# Mutations in a nanobody designed against PatD

The target is heterocyst frequency control protein PatD from Chroococcales.

Target sequence: MLPSSYKEVYQNFLEALKSLQEAEKLSTEERITAFARVEHMFQNQLLTLTDEELDPNIVSRWLPIQTELHRMFKLLATDWLFLRSSRQVSTQKERLKLFCDRIEQMSKFCRILLEETD

Starting nanobody, numbered sequentially: DVQLVESGGGSVQAGGSLRLSCAASGKTSGIQLMGWFRQAPGKEREGVAAGEAYSDITYYADSVKGRFTVSLDNAENTVYLQMNSLKPEDTALYYCAALSKDKFDKRSALDLYYWGQGTQVTVSS

Here is the predicted structure of the unmutated complex.
């Protein structure tokens, strides 16, 4: 079982991801703010989590998921760059779908860590 | 680290074509995405096209969609940009970019990338 402090980080991150997942209904300004929150939480909370305080059995289950979240965040940042630069409605819809699909993938990983028992 | 070397830039008349290539070397096993950005004088660097290394997902700027094609050769760690129907507004310094798992802890999305030196593309009327 992950420590409560780790679970709180993933719970808060998941909530930020859910808010960003609503991106198709957000204004441009709301979308920018929601992404900035996800980026801030990733860089200042998720990225700081280490295996040093974890039981080895927990590390073997946690580390692959944490590594995948790191990989996915970098790709989400790329999704964001191309979404932010889009001007045409059809392109925005296409990129929003890709962006939201990636958010859903990241959310699934967070849910696995939160639902994981010992 | 990842080093990126671009080639294929040059001058062409409007309506012409160019093909850019960029080879990655160094710690290439961690590359997740390769692509192209460009910067015209007095403008900020902008994304042109990119592709994920291990999926079919590609990205294109609106202004180049349908005219440019990005492709990756994962075996050679090389990204290409086929540029057709070139316009004077495509004139810019084109930079190769790569996302690698080894590069973290940056505050801007652009800081996540490794960058090449750039290759000039000039399109005249």
């Amino acid at each position: 079982m992950l420590p409560s402090s780790y679970k709180e980080v993933y719970q808060n991150f998941l909530e930020a991801l859910k808010s960003l997942q609503e991106a198709e209904k957000l204004s441009t300004e709301e979308r920018i703010t929601a992404f900035a929150r996800v980026e801030h939480m990733f860089q200042n909370q998720l990225l700081t989590l280490t295996d040093e305080e974890l039981d080895p059995n927990i590390v073997s289950r946690w580390l692959p998921i944490q590594t995948e979240l790191h990989r996915m965040f970098k790709l989400l940042a790329t999704d964001w760059l191309f979404l932010r630069s889009s001007r045409q409605v059809s392109t925005q819809k296409e990129r929003l779908k890709l962006f939201c699909d990636r958010i859903e993938q990241m959310s699934k990983f967070c849910r696995i860590l939160l639902e994981e028992t010992d | 680290d990842v080093q990126l070397v671009e080639s294929g830039g040059g001058s062409v008349q409007a309506g012409g074509s160019l093909r850019l290539s960029c080879a990655a070397s160094g710690k290439t096993s961690g590359i997740q995405l390769m692509g192209w950005f460009r910067q015209a004088p007095g403008k900020e660097r902008e994304g042109v096209a990119a592709g994920e290394a291990y999926s079919d997902i590609t990205y294109y700027a609106d202004s180049v969609k349908g005219r440019f094609t990005v492709s990756l050769d994962n075996a050679e760690n090389t990204v290409y940009l086929q540029m057709n129907s070139l316009k004077p507004e495509d004139t810019a310094l084109y930079y190769c970019a790569a996302l690698s798992k080894d590069k973290f802890d940056k505050r801007s999305a652009l800081d996540l990338y490794y960058w090449g030196q750039g290759t000039q593309v000039t399109v005249s009327s």

None of these binders has been made or assayed, and all structures and binding effects are computed predictions.

## Trial 1: A50V

A50V, in CDR2, is predicted to impair binding. Both alanine and valine lie against target F82, so the added methyl groups bring no new partner. The branched side chain may be too bulky for this spot. The starting design remains the running best.

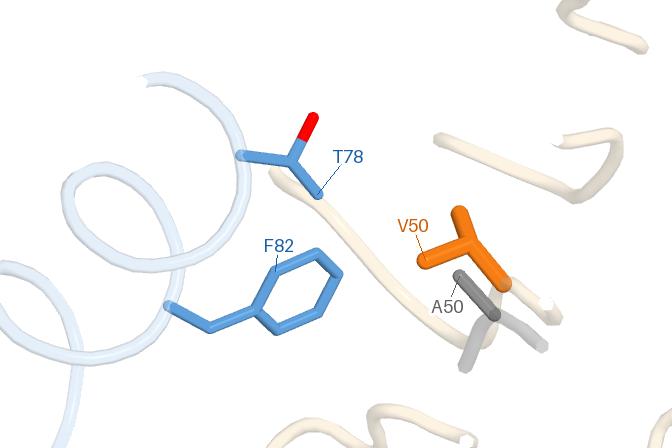
A50V beside target T78 and F82, with the old side chain in gray, the new one in orange and target residues in blue. Only one of the repeated predictions is pictured each time, with dashes for its possible hydrogen bonds; only those that persist from model to model count as bonds in the text.

## Trial 2: Y59F and R107V

Combining Y59F in CDR2 with R107V in CDR3 gives a poorer predicted binder. Binder Y59 rests against target T78, D79, F82 and L98 and hydrogen-bonds to target D79 and R102. Phenylalanine keeps the packing but, lacking the hydroxyl, loses the bonds. Position 107 only grazes target E39 and Q43 with either residue, so the missing hydroxyl is the likelier cause, although the mutations are not separated.

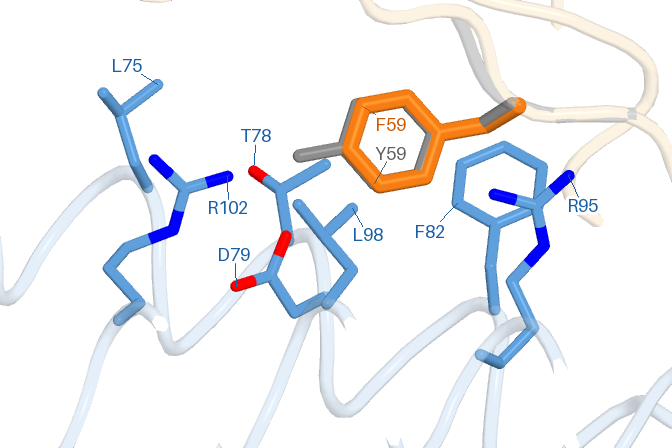
Y59F among target residues including T78, D79, F82, L98 and R102.

## Trial 3: Y59R and D102S

The variant with Y59R and the CDR3 mutation D102S ranks worse than the running best. R59 forms a salt bridge with target D79, and binder D62 gains one with target R95. However, the arginine loses contact with target L98 and brings a positive charge close to target R102, which may outweigh those gains. Binder position 102 has only marginal contact with target K74 before and after.

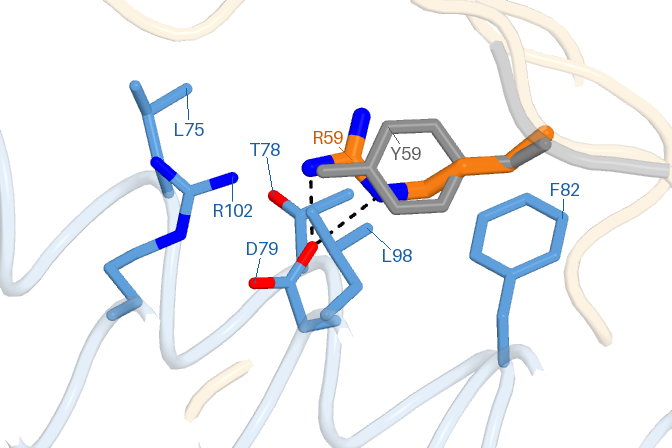
Y59R with nearby target residues, including D79, F82, L98 and R102.

## Trial 4: L33F and Y113I

Together, L33F in CDR1 and Y113I in CDR3 are predicted to be strongly deleterious. In the running best, L33 contacts target L75 and T78, while Y113 hydrogen-bonds to target T78 and leans on target L81. The variant cannot be placed reliably on the target, so its contacts are unknown. Crowding at position 33 and loss of the tyrosine's bond are both plausible causes.

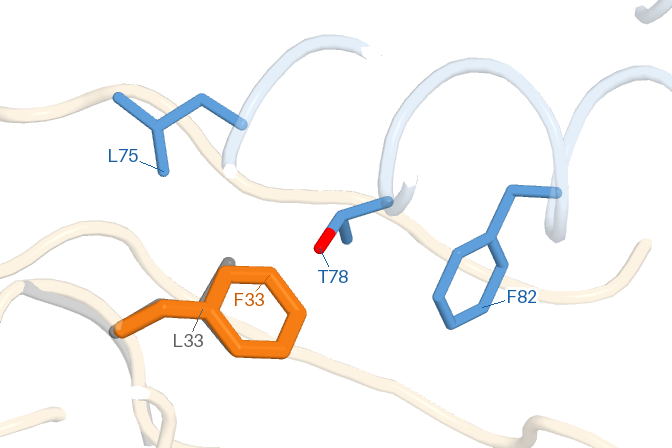
L33F near target L75, T78 and F82, with the variant superimposed on the earlier design's pose.

## Trial 5: F104H

F104H, in CDR3, is predicted to be neutral and is not kept. The phenylalanine touches target F42, L47, H70 and K74, whereas the smaller, more polar histidine has no consistent partner. The contacts do not explain why this loss costs so little.

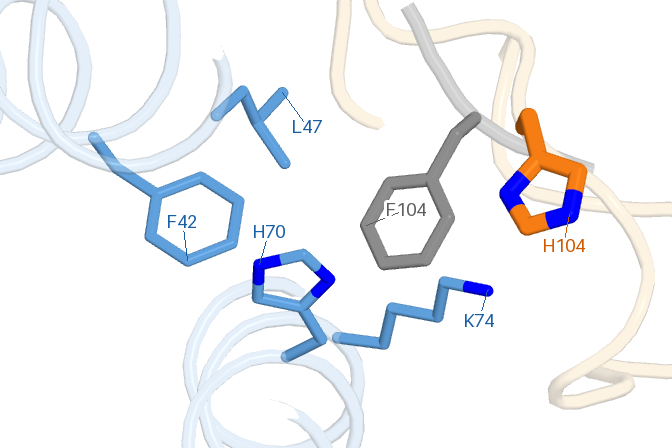
F104H beside target F42, L47, H70 and K74.

## Trial 6: L99Q and K106G

The CDR3 mutations L99Q and K106G are predicted to improve binding, and both enter the running best. L99 simply lies against target K74. Glutamine keeps that contact, and its amide adds hydrogen bonds to the target's K74 backbone and to T78. Glycine at 106 gives up a marginal contact with target Q43, and binder Q32 now reaches target L75. The new bonds are a plausible source of the gain, but removing a lysine or making the loop more flexible may also contribute.

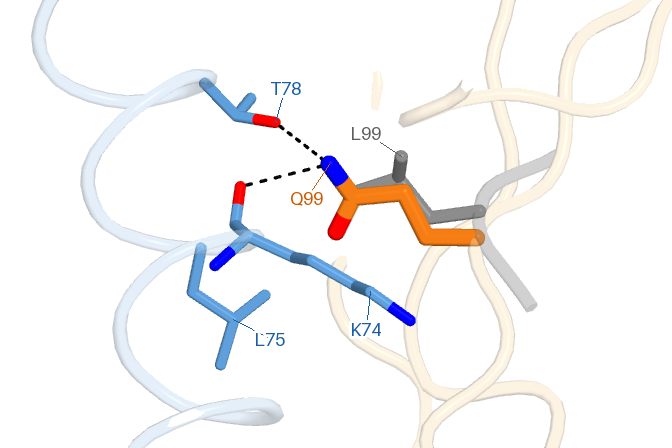
L99Q next to target K74, L75 and T78.

## Trial 7: F104H

Made in the updated running best, F104H ranks about the same and is set aside. Here F104 contacts only target L47, and H104 makes no lasting contact. The phenyl ring appears to add little in either background.

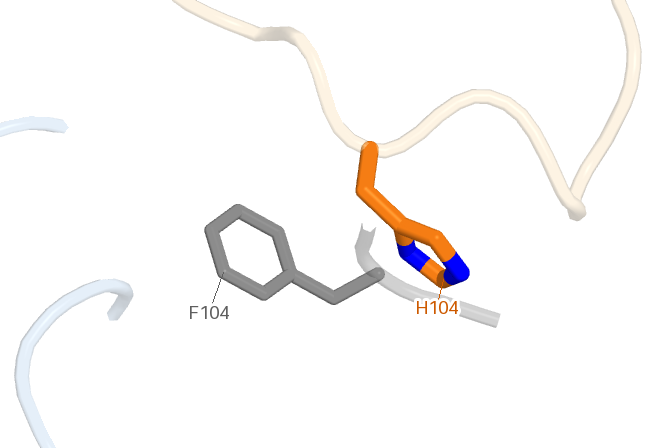
F104H with the old binder superimposed on the new pose and no target residue near enough to draw.

## Trial 8: L33F and L112K

Pairing L33F with the CDR3 mutation L112K yields a much poorer predicted binder. The nanobody adopts a different pose, in which position 33 leaves target L75 and T78 for F82, S85, S86, T91 and R95. K112 loses the contact that leucine makes with target K74, perhaps through repulsion between the lysines. Both variants containing L33F fare badly, which suggests that the ring does not fit the original site, though each carries a second mutation.

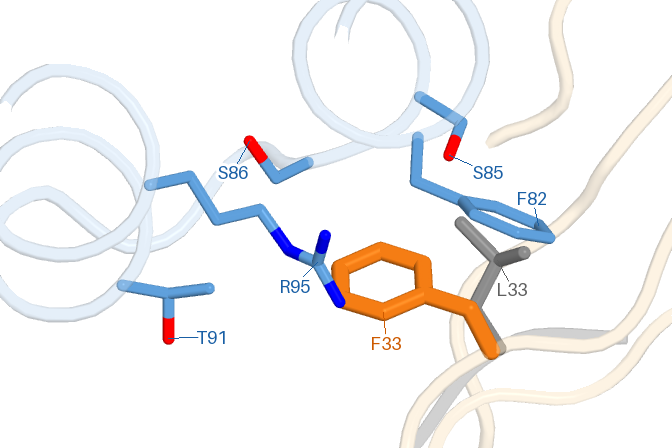
L33F with target F82, S85, S86, T91 and R95, the old binder overlaid on the new pose.

## Trial 9: Q32D

Q32D, in CDR1, is predicted to be beneficial and is carried forward. Glutamine hydrogen-bonds to the backbone of target R71 and touches target L75. Aspartate gives up both interactions and rests against R71. No salt bridge is modelled, but a negative charge near this arginine may still be favorable. Small adjustments elsewhere could also help, as binder Y59 gains contact with target R95 and binder L112 with target F73.

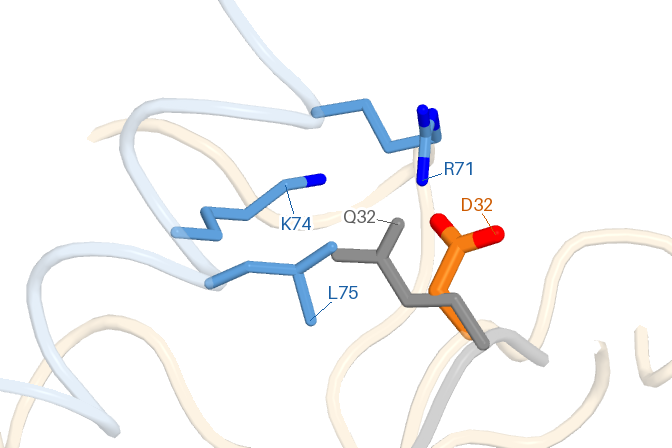
Q32D near target R71, K74 and L75.

## Trial 10: F104H and A109V

With F104H and A109V, both in CDR3, the design is a better predicted binder and becomes the running best. A109 touches target L81 and makes a backbone hydrogen bond to target E39. Valine loses that bond but covers a wider nonpolar patch, formed by target F35, A77 and L81. H104 retains contact with target L47 and K74 but not H70. Because F104H alone is neutral in earlier backgrounds, the valine's added packing is the more likely explanation.

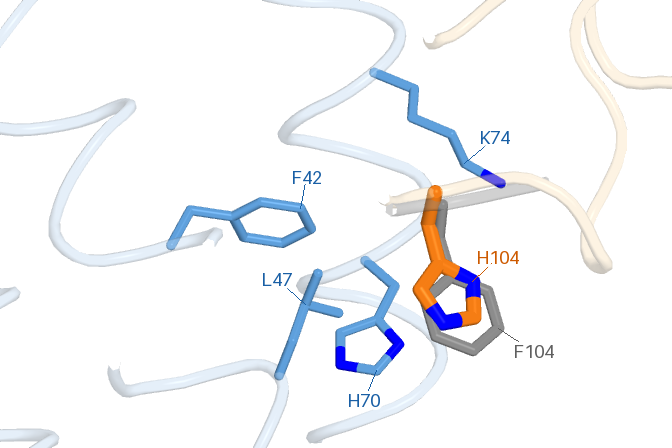
F104H and the surrounding target residues F42, L47, H70 and K74.

## Trial 11: D32F and Q99L

D32F combined with the reversion Q99L leaves predicted binding about unchanged, and neither is adopted. F32 spreads across target R71, K74 and L75, where aspartate touches only R71. L99 loses the hydrogen bonds to target K74 and T78. Elsewhere, binder H104 loses contact with target L47, and binder E52 no longer sits close to the like-charged target D79. Broader packing at 32 may offset the lost bonds at 99, but the effects cannot be separated.

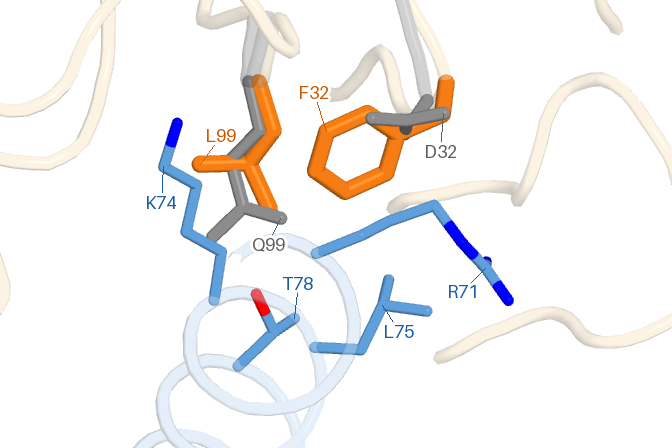
Q99L and D32F with target R71, K74, L75 and T78.

## Trial 12: D32R

The single mutation D32R ranks far worse than the running best. The new arginine still lies against target R71, but now places one positive charge beside another. Repulsion is the likely cause. Size alone is a less convincing one, since glutamine and phenylalanine are both accommodated here in other variants.

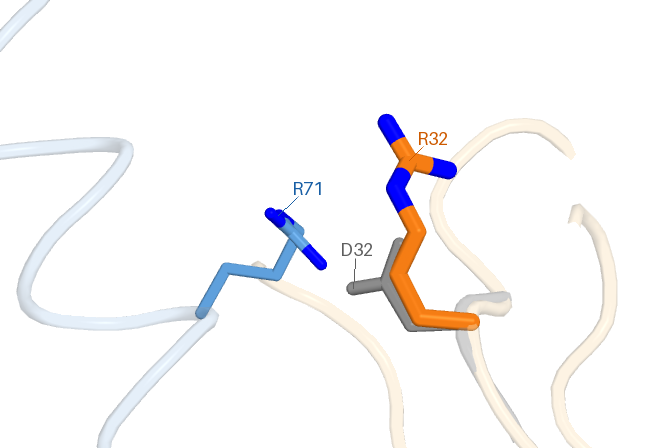
D32R beside target R71.

## Trial 13: I57Y and Y59F

The CDR2 pair I57Y and Y59F is predicted to impair binding severely. Y57 keeps isoleucine's contact with target L98 and adds a hydrogen bond to target R95. F59, however, loses its contact with target L98 and the bonds to target D79 and R102. Binder K65 also loses a hydrogen bond to target T91. Every variant that replaces Y59 ranks worse, which points to the tyrosine's importance, although none changes it alone.

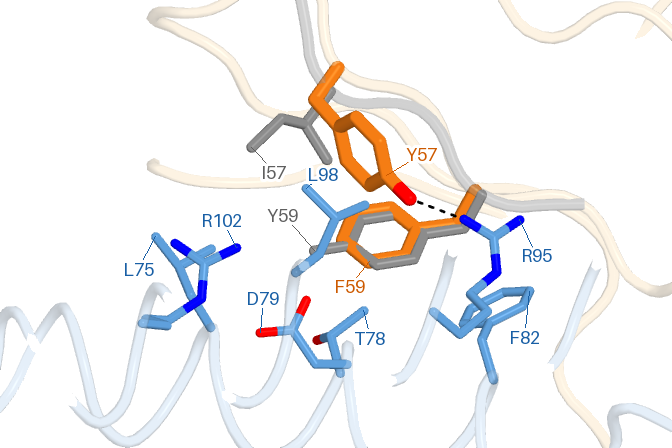
Y59F and I57Y among target residues including D79, F82, R95, L98 and R102.

## Trial 14: A50I and S108I

A50I with the CDR3 mutation S108I produces a far poorer predicted binder. I50 still meets target F82, but binder I57 and Y59 both lose contact with target L98, and binder E52 is no longer close to target D79. Position 108 only skims target E39 in either form. Taken with A50V, this suggests that extra bulk at 50 pushes CDR2 away from the target, though S108I may add to the penalty.

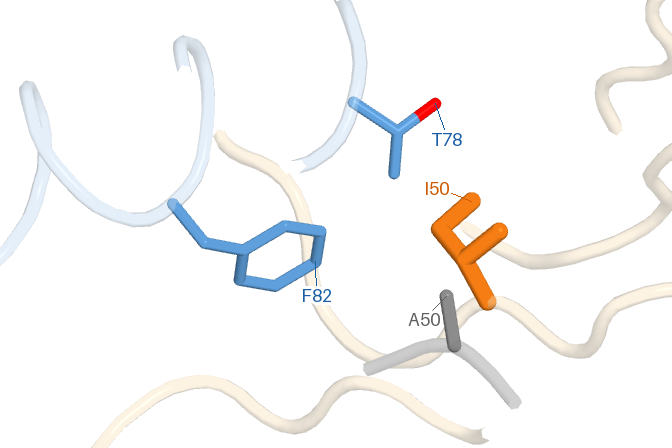
A50I next to target T78 and F82.

## Trial 15: D105S and L110R

In CDR3, D105S and L110R together are predicted to be highly deleterious. Both original residues are peripheral, with D105 brushing target Q43 and L47, and L110 brushing target L81. No dependable binding pose emerges for the variant, and those faint contacts do not account for so large an effect. A change in loop shape or the added net positive charge could be responsible.

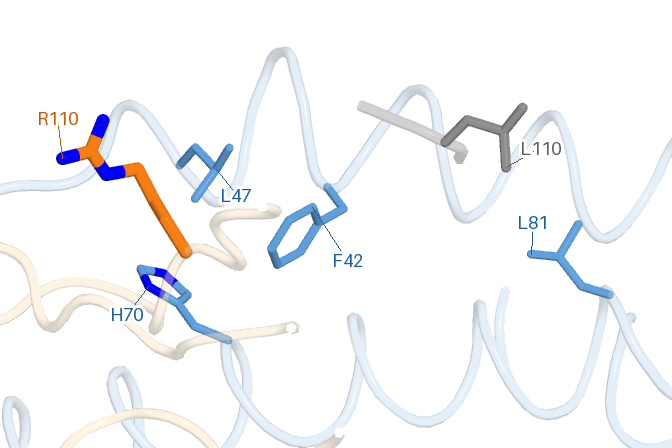
L110R with target F42, L47, H70 and L81, the variant overlaid on the earlier design's pose.

## Trial 16: H104F

The reversion H104F ranks level with the running best, so histidine stays. H104 contacts target L47 and K74, while phenylalanine contacts only L47. Because this variant retains A109V without F104H, it supports valine as the source of the improvement in trial 10.

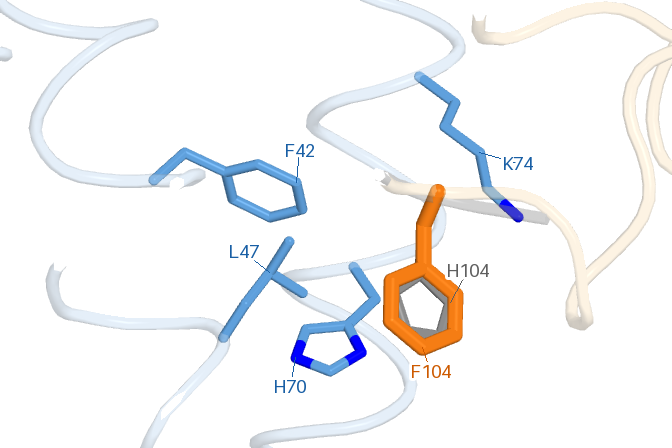
H104F near target F42, L47, H70 and K74.

## Trial 17: L33A

L33A, in CDR1, is predicted to impair binding greatly and is not kept. The leucine's contacts with target L75 and T78 disappear, and the nanobody shifts to another pose with A33 against target F82. This single mutation suggests that leucine's nonpolar bulk helps hold the binder in place, and that alanine is too short to do so.

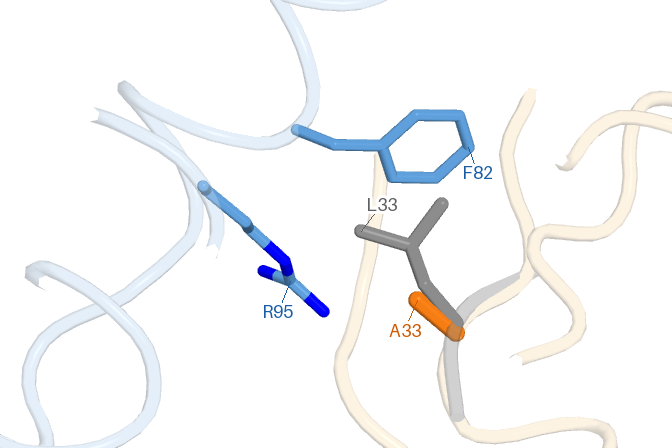
L33A with target F82 and R95, the old binder superimposed on the new pose.

## The final design

The best design overall comes from trial 10. It carries Q32D, L99Q, F104H, K106G and A109V, ranks far better than the starting nanobody, and has a confidently predicted interface.

Final sequence: DVQLVESGGGSVQAGGSLRLSCAASGKTSGIDLMGWFRQAPGKEREGVAAGEAYSDITYYADSVKGRFTVSLDNAENTVYLQMNSLKPEDTALYYCAAQSKDKHDGRSVLDLYYWGQGTQVTVSS

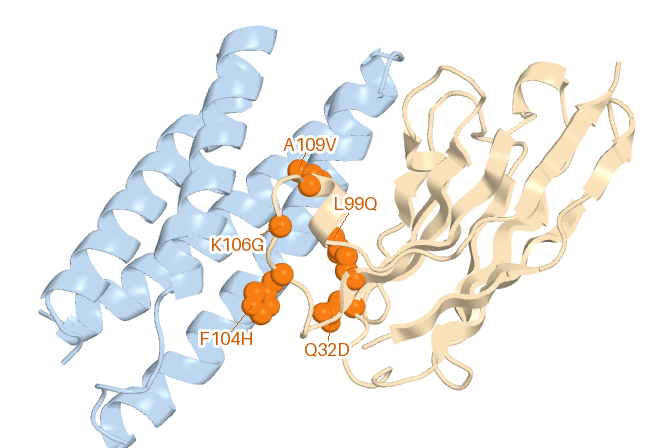
The whole final complex, with the target in pale blue, the binder in pale orange and side chains that differ from the start as orange spheres.

## What the predictions favor against PatD

The modelled interface centers on the target's helical stretch from R71 to F82. Along it, the predictions favor nonpolar side chains of closely matched size: binder L33 against target L75 and T78, a small A50 against target F82, and V109 on target F35, A77 and L81. Binder F37 and L112 add packing against target L81 and against target F73 and K74, respectively.

The better designs also combine packing with hydrogen bonding. Binder Y59 bonds to target D79 and R102, Q99 to target K74 and T78, and Y113 to target T78, although the evidence for each comes from paired mutations. Framework D62 and K65 form further bonds around target R87 to T91, but neither is varied. At binder position 32, next to target R71, aspartate is preferred to glutamine, and phenylalanine may be tolerated. Position 104 accepts phenylalanine and histidine about equally.

The predictions argue against a positive charge at 32, larger branched residues at 50, and shortening L33. With less certainty, they also disfavor an aromatic ring at 33, replacement of Y59 or Y113, and basic residues in place of L110 or L112.